Client: The target is Lytic transglycosylase catalytic, from Calditerrivibrio nitroreducens.

Target sequence: MKTFFCLLLSFISSVAYPYCFDEAEKIYNVNKELLIAIAKVESNMRPDAINWNRNGTFDYGVMQINSAWYYELGEEKWHKLADPCENVKTGAMILSKCIKKYGFNWKAVDCYNKGSKASDFSSYVLKVYKQLVSSSKNKKVMDQ

Starting minibinder: MIKFNDEKDLEFFKEFEEILDRNGDNLEDALKELAEEQGISEEIVSKILSSIFMELFNKLFRK

Predicted starting complex, target first:
């Protein structure tokens, strides 16, 4: 019985690994709360999420990075996407490209999902909006 | 906290949220029902919501 207390100390070391949203925000100059909202919509924060697309590609990780990015990233960077921190940083880079293309607005958010077929208003935009508002409400409750 | 500049926009958005909720978050069905209730086309509904969402974006990410 007493020896179990020593083994429970390993529980503390199982703290959630960092997703690097703060770092990604700094590197790519993209809003952290928006990145978190996108991560929740894309994978519900699951670093091992995999979804197959009809065109034969797949989306991988917490930010659901499309496998077509393999050709731009290269093999080494692609394999690093198994690390949640690297996955989030890559998602932030993609979002920053969308913002450069469309400006900082809902179309840039939809571009994360649809690329060049982005629109100002869509089911994806609505989902991201709902995550953003939910996070704001939780933040207010914690501040009280 | 998100604040609306126009009371009509707030009421329209609240109606949209209620309809969306009872349609299981299906946007296409919600737009159709909202258009029927408001007596306007789905295109006009979409334009109004797009404008409201633009305002919401600005309020969420204000400097």
């Amino acid at each position: 019985m007493k020896t179990f207390f020593c083994l429970l100390l390993s529980f503390i070391s199982s703290v959630a690994y960092p997703y690097c949203f703060d770092e990604a925000e700094k590197i790519y100059n993209v809003n952290k709360e928006l990145l978190i909202a996108i991560a929740k919509v894309e994978s519900n924060m699951r670093p091992d999420a995999i979804n197959w697309n009809r065109n034969g590609t797949f989306d991988y990780g917490v930010m659901q990075i499309n496998s077509a990015w393999y050709y731009e990233l290269g093999e080494e960077k692609w394999h690093k996407l198994a690390d949640p921190c690297e996955n989030v940083k890559t998602g932030a880079m993609i979002l920053s490209k969308c913002i450069k293309k469309y400006g900082f607005n809902w179309k840039a958010v939809d571009c994360y999902n649809k690329g060049s077929k982005a629109s100002d208003f869509s089911s994806y935009v609505l989902k991201v909006y709902k995550q953003l508002v939910s996070s704001s409400k939780n933040k207010k409750v914690m501040d009280q | 906290m998100i604040k609306f500049n126009d009371e009509k926009d707030l009421e329209f958005f609240k109606e949209f949220e209620e309809i969306l909720d009872r349609n299981g978050d299906n946007l296409e069905d919600a737009l159709k029902e909202l258009a029927e209730e408001q007596g306007i086309s789905e295109e006009i509904v979409s334009k109004i919501l797009s404008s409201i969402f633009m305002e919401l974006f600005n309020k969420l990410f204000r400097k």

Consultant: All structures and effects on binding here are computed predictions, not measurements.

Client: What does F57I do to the binder?

Consultant: F57, in helix 3, lies against target F104, N105 and W106. The mutant ranks far worse than the start. Isoleucine keeps only W106, probably because its short, branched side chain cannot span the surface the ring covers.

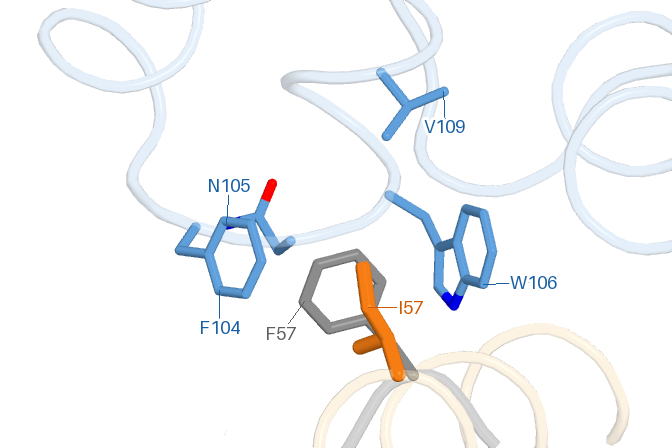
Binder F57I, old side chain gray and new one orange, with target F104, N105, W106 and V109 in blue. Only one of the repeated predictions is pictured each time, with dashes for its possible hydrogen bonds; some don't hold up in repeat predictions, and the text doesn't count them.

Client: And L20A/F61R?

Consultant: Binder L20, in helix 1, touches target L126, while F61, in helix 3, sits among target N31, L34, F104 and L132. Predicted binding is greatly reduced, and no reliable bound arrangement emerges. Trimming a hydrophobic contact or putting a charge in a mostly nonpolar patch could each be responsible.

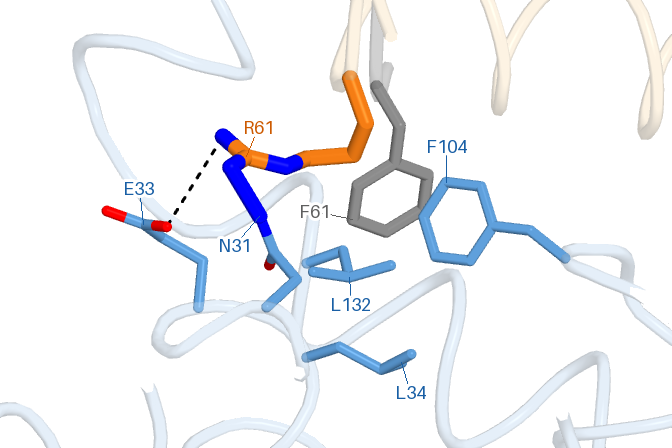
Binder F61R with target N31, E33, L34, F104 and L132.

Client: How does F57L/L60T fare?

Consultant: Binder F57 covers target F104 through W106, and L60, a helical turn along, meets target W106, Y129 and L132. The pair is predicted to diminish binding sharply. The complex is too uncertain to read contacts from, but shrinking both residues plausibly strips helix 3 of needed hydrophobic surface.

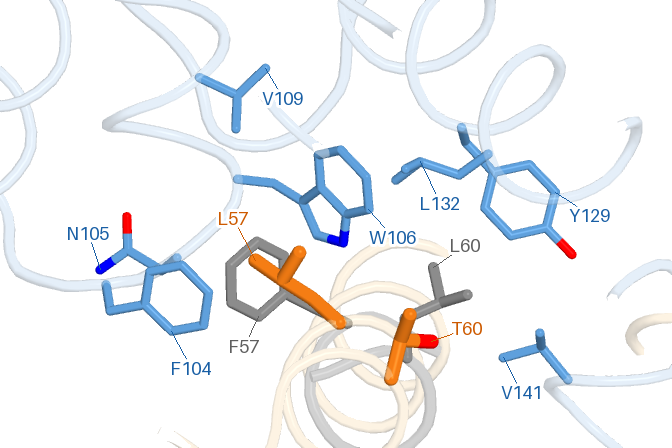
Binder F57L/L60T with target residues including F104, W106, Y129 and L132.

Client: What about F57M?

Consultant: This again replaces the ring beside target F104, N105 and W106. It ranks far worse. Methionine reaches all three, and contacts even appear elsewhere, so lost partners do not explain it. Taken with the isoleucine result, it suggests that a flat, rigid aromatic suits this surface better than an aliphatic chain.

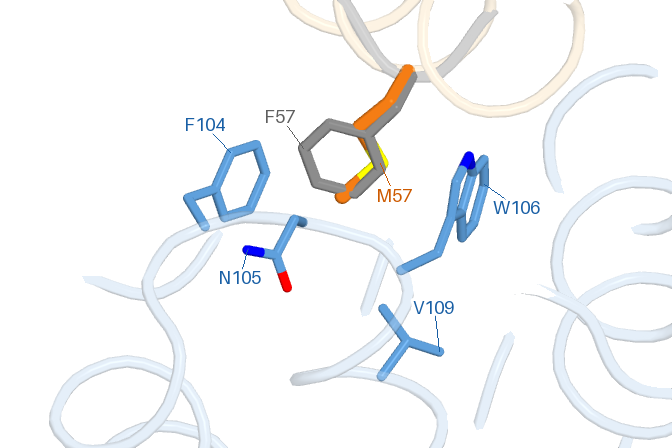
Binder F57M beside target F104, N105, W106 and V109.

Client: What happens with E17K?

Consultant: Binder E17, in helix 1, has no lasting contact with the target. Predicted binding is essentially unchanged. Lysine finds no partner either, which may be why reversing the charge matters so little. The start remains the best design so far.

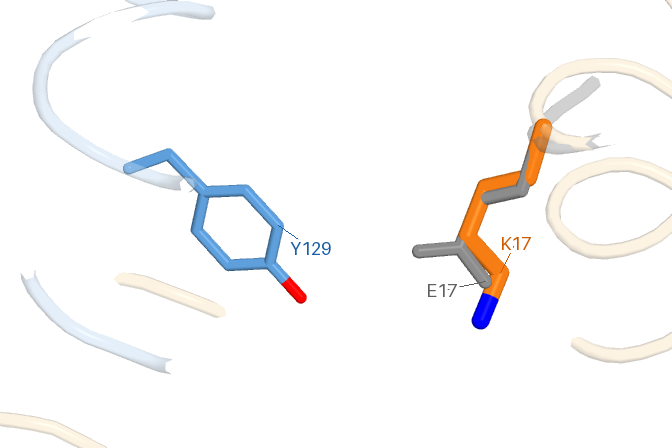
Binder E17K near target Y129.

Client: And M1E/E17W?

Consultant: Neither M1, at the binder's tip, nor E17 engages the target consistently. The mutant ranks about level with the start and is not kept. E1 stays free, while W17 rests against target L126, Y129 and K130. However, binder L20 loses target L126, so the tryptophan may simply trade one contact for another.

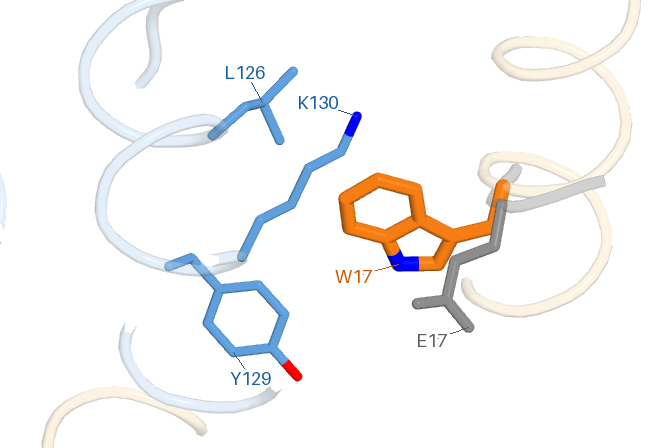
Binder E17W with target L126, Y129 and K130.

Client: What does F53K do?

Consultant: F53, in helix 3, nestles among target W106, F121, L126 and Y129, with a backbone hydrogen bond to W106. Predicted binding is severely reduced, and the binder cannot be placed with confidence. Burying a charge among those rings and a leucine is probably too costly.

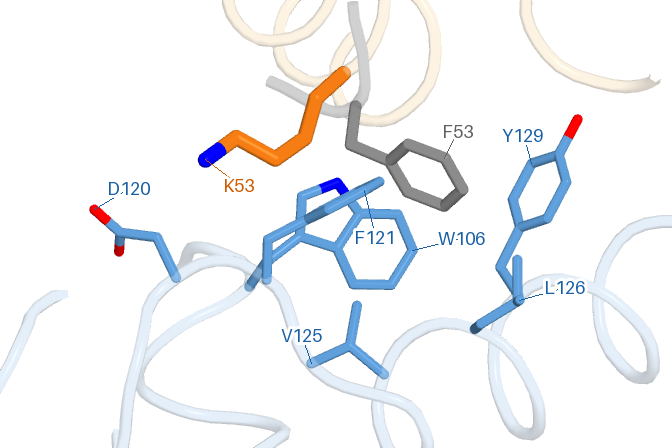
Binder F53K with target residues including W106, F121, L126 and Y129.

Client: How about F16L?

Consultant: Binder F16, in helix 1, leans on target L126. The substitution is predicted to diminish binding greatly. Leucine only grazes target F121, and the salt bridge from binder D25 to target K130 disappears. The ring may both make a contact and hold helix 1 and the following loop in position.

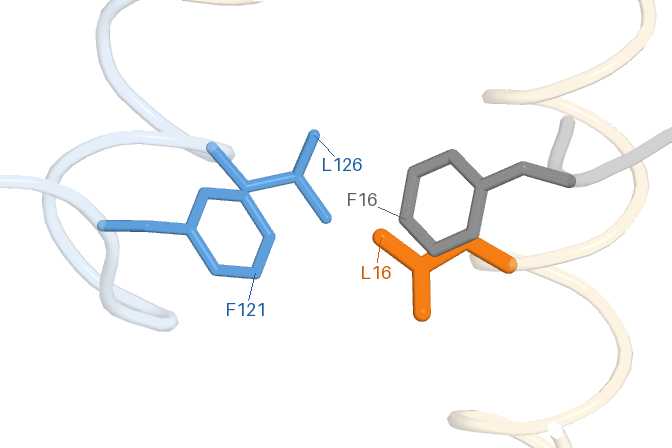
Binder F16L beside target F121 and L126.

Client: What comes of S50W/F53I?

Consultant: Binder S50, in helix 3, just brushes target D120 and F121, while F53 fills the hydrophobic patch nearby. This mutant ranks worse. W50 presses against D120 and F121, and binder D21 gains a salt bridge to target K130. I53 keeps the backbone hydrogen bond and contact with target W106 and L126, but loses F121 and Y129. That loss may outweigh the gains, though neither substitution is seen alone.

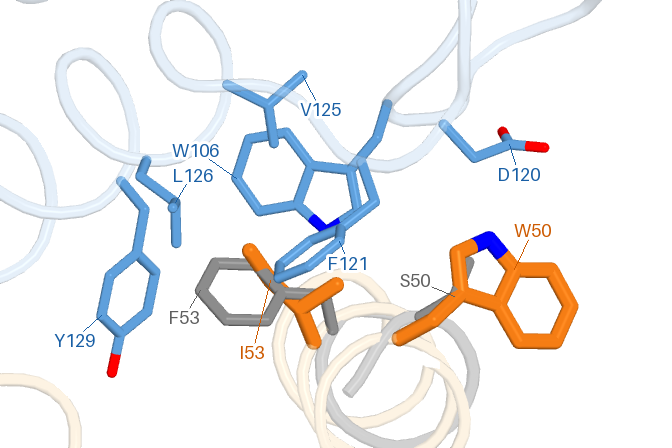
Binder S50W/F53I with target residues including W106, D120, F121 and Y129.

Client: And E7K/M54Q?

Consultant: Binder E7, in helix 1, has no regular target partner, and M54, in helix 3, only skims target W106. The pair is predicted to boost binding and becomes the best design so far. K7 remains unengaged, but Q54 lies against target D120 and hydrogen-bonds to its backbone. Binder F13 and F16 also gain target L126 and F121 respectively, and binder D21 forms a salt bridge with target K130. The glutamine's hydrogen bond is a plausible cause, but K7 may contribute too.

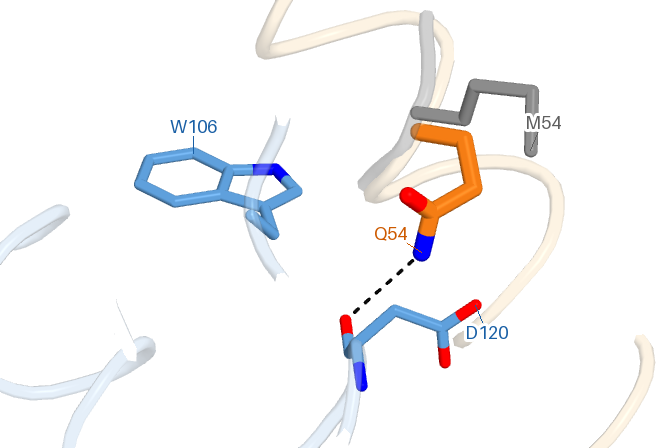
Binder M54Q with target W106 and D120.

Client: On that design, what does F61E do?

Consultant: It removes the ring lying among target N31, L34, F104 and L132. Predicted binding is much reduced. Glutamate retains only F104, and binder L60 loses target W106. A carboxylate seems a poor cover for this largely nonpolar patch.

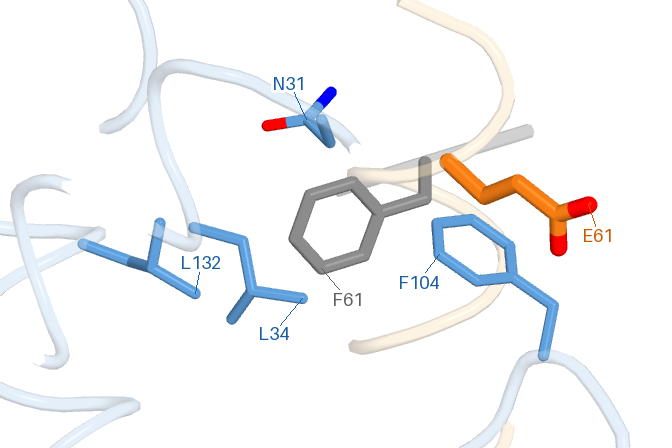
Binder F61E with target N31, L34, F104 and L132.

Client: What about L20F?

Consultant: Binder L20 contacts only target L126. Predicted binding is improved, so L20F joins E7K/M54Q in the best design so far. F20 reaches target S123, L126, K127 and K130. Hydrogen bonds involving backbone also appear from binder L27 to target S123 and from binder K59 to target Q144. The larger ring probably fills more space along the target helix, where lysine stems offer nonpolar surface.

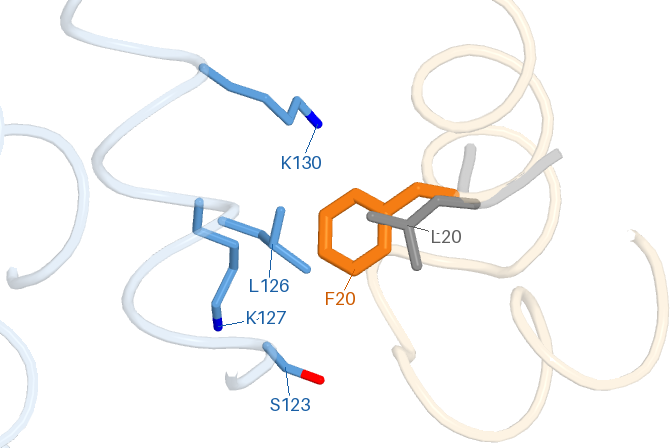
Binder L20F with target S123, L126, K127 and K130.

Client: How does L10I compare?

Consultant: Binder L10, in helix 1, makes glancing contact with target M142 and Q144. The mutant ranks about the same and is set aside. Isoleucine is equally peripheral. Binder K59 loses its hydrogen bond to Q144, suggesting that bond counts for little.

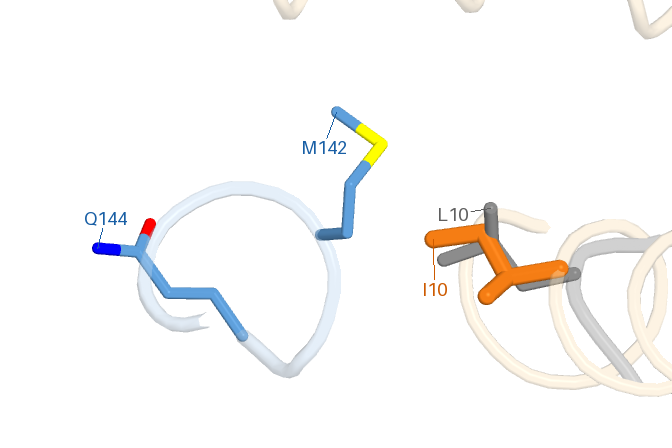
Binder L10I near target M142 and Q144.

Client: And L60F/F61E?

Consultant: Binder L60 now touches target W106, Y129, L132, N138 and M142, while F61 still meets target N31, L34, F104 and L132. Predicted binding is roughly unchanged, and the pair is not carried forward. E61 again keeps only F104, but F60 contacts N31, L132 and M142. The new ring may take over part of the vacated patch, offsetting F61E. This design also carries L20F, though, so comparison with the earlier F61E mutant is imperfect.

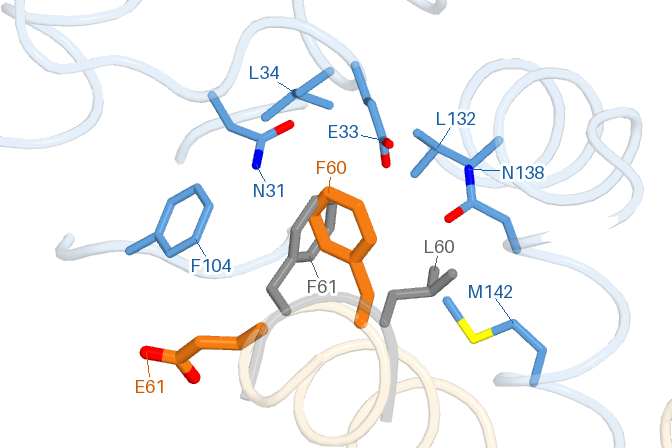
Binder L60F/F61E with target residues including N31, L34, F104, L132 and M142.

Client: What happens with N26H?

Consultant: Binder N26, in the loop after helix 1, scarcely reaches target S123. Predicted binding is about unchanged, so N26 stays. Histidine makes the same faint contact, probably too marginal to matter.

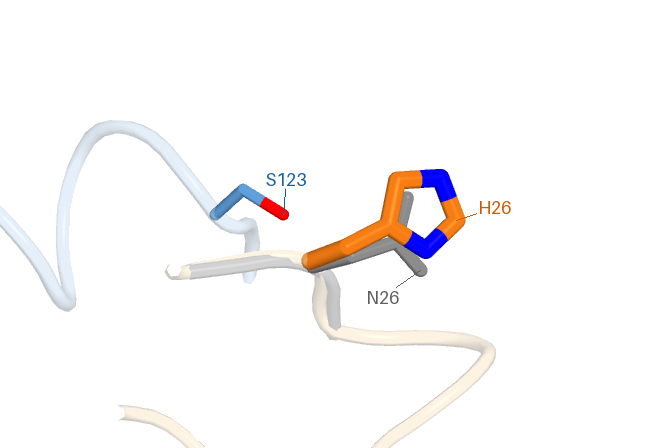
Binder N26H near target S123.

Client: How about S46L/F53L?

Consultant: Binder S46, in helix 3, lightly touches target F121, and F53 now contacts target W106, F121, V125, L126 and Y129. The mutant ranks worse than the best design so far. L46 settles against F121, but L53 loses V125 and L126 while keeping its backbone hydrogen bond. Binder F20 also loses target K127 and K130. Leucine may underfill the site, although an effect of L46 cannot be excluded.

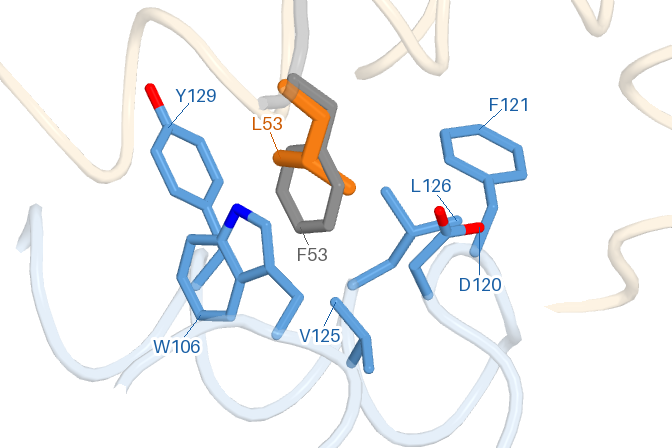
Binder F53L with target residues including W106, F121, V125, L126 and Y129.

Client: Which design is best overall?

Consultant: The one carrying E7K/L20F/M54Q. It ranks far better than the start, and its interface is predicted with confidence.

Final sequence: MIKFNDKKDLEFFKEFEEIFDRNGDNLEDALKELAEEQGISEEIVSKILSSIFQELFNKLFRK

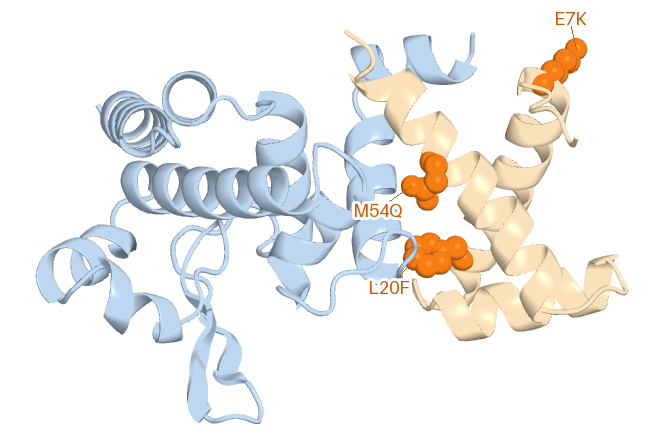
The final complex, target pale blue and binder pale orange, with the E7K/L20F/M54Q side chains as orange spheres.

Client: So what does this target want from a binder?

Consultant: The predictions favor a broad aromatic face. On binder helix 3, that means F53 among target W106, F121, L126 and Y129, F57 across target F104 through W106, and L60 with F61 around target L132. On helix 1, they favor F16 beside target F121 and L126, and F20 along the target helix from S123 to K130.

Around that core, the favored design has polar partners: binder Q54 for the backbone of target D120, and binder D21 and D25 for target K130. The substitutions at binder positions 1, 10, 17 and 26 make little predicted difference. The predictions argue against nonaromatic replacements at binder positions 16, 53 and 57, especially a buried charge at 53, and against a charge at 61 unless, perhaps, a ring at 60 covers for it.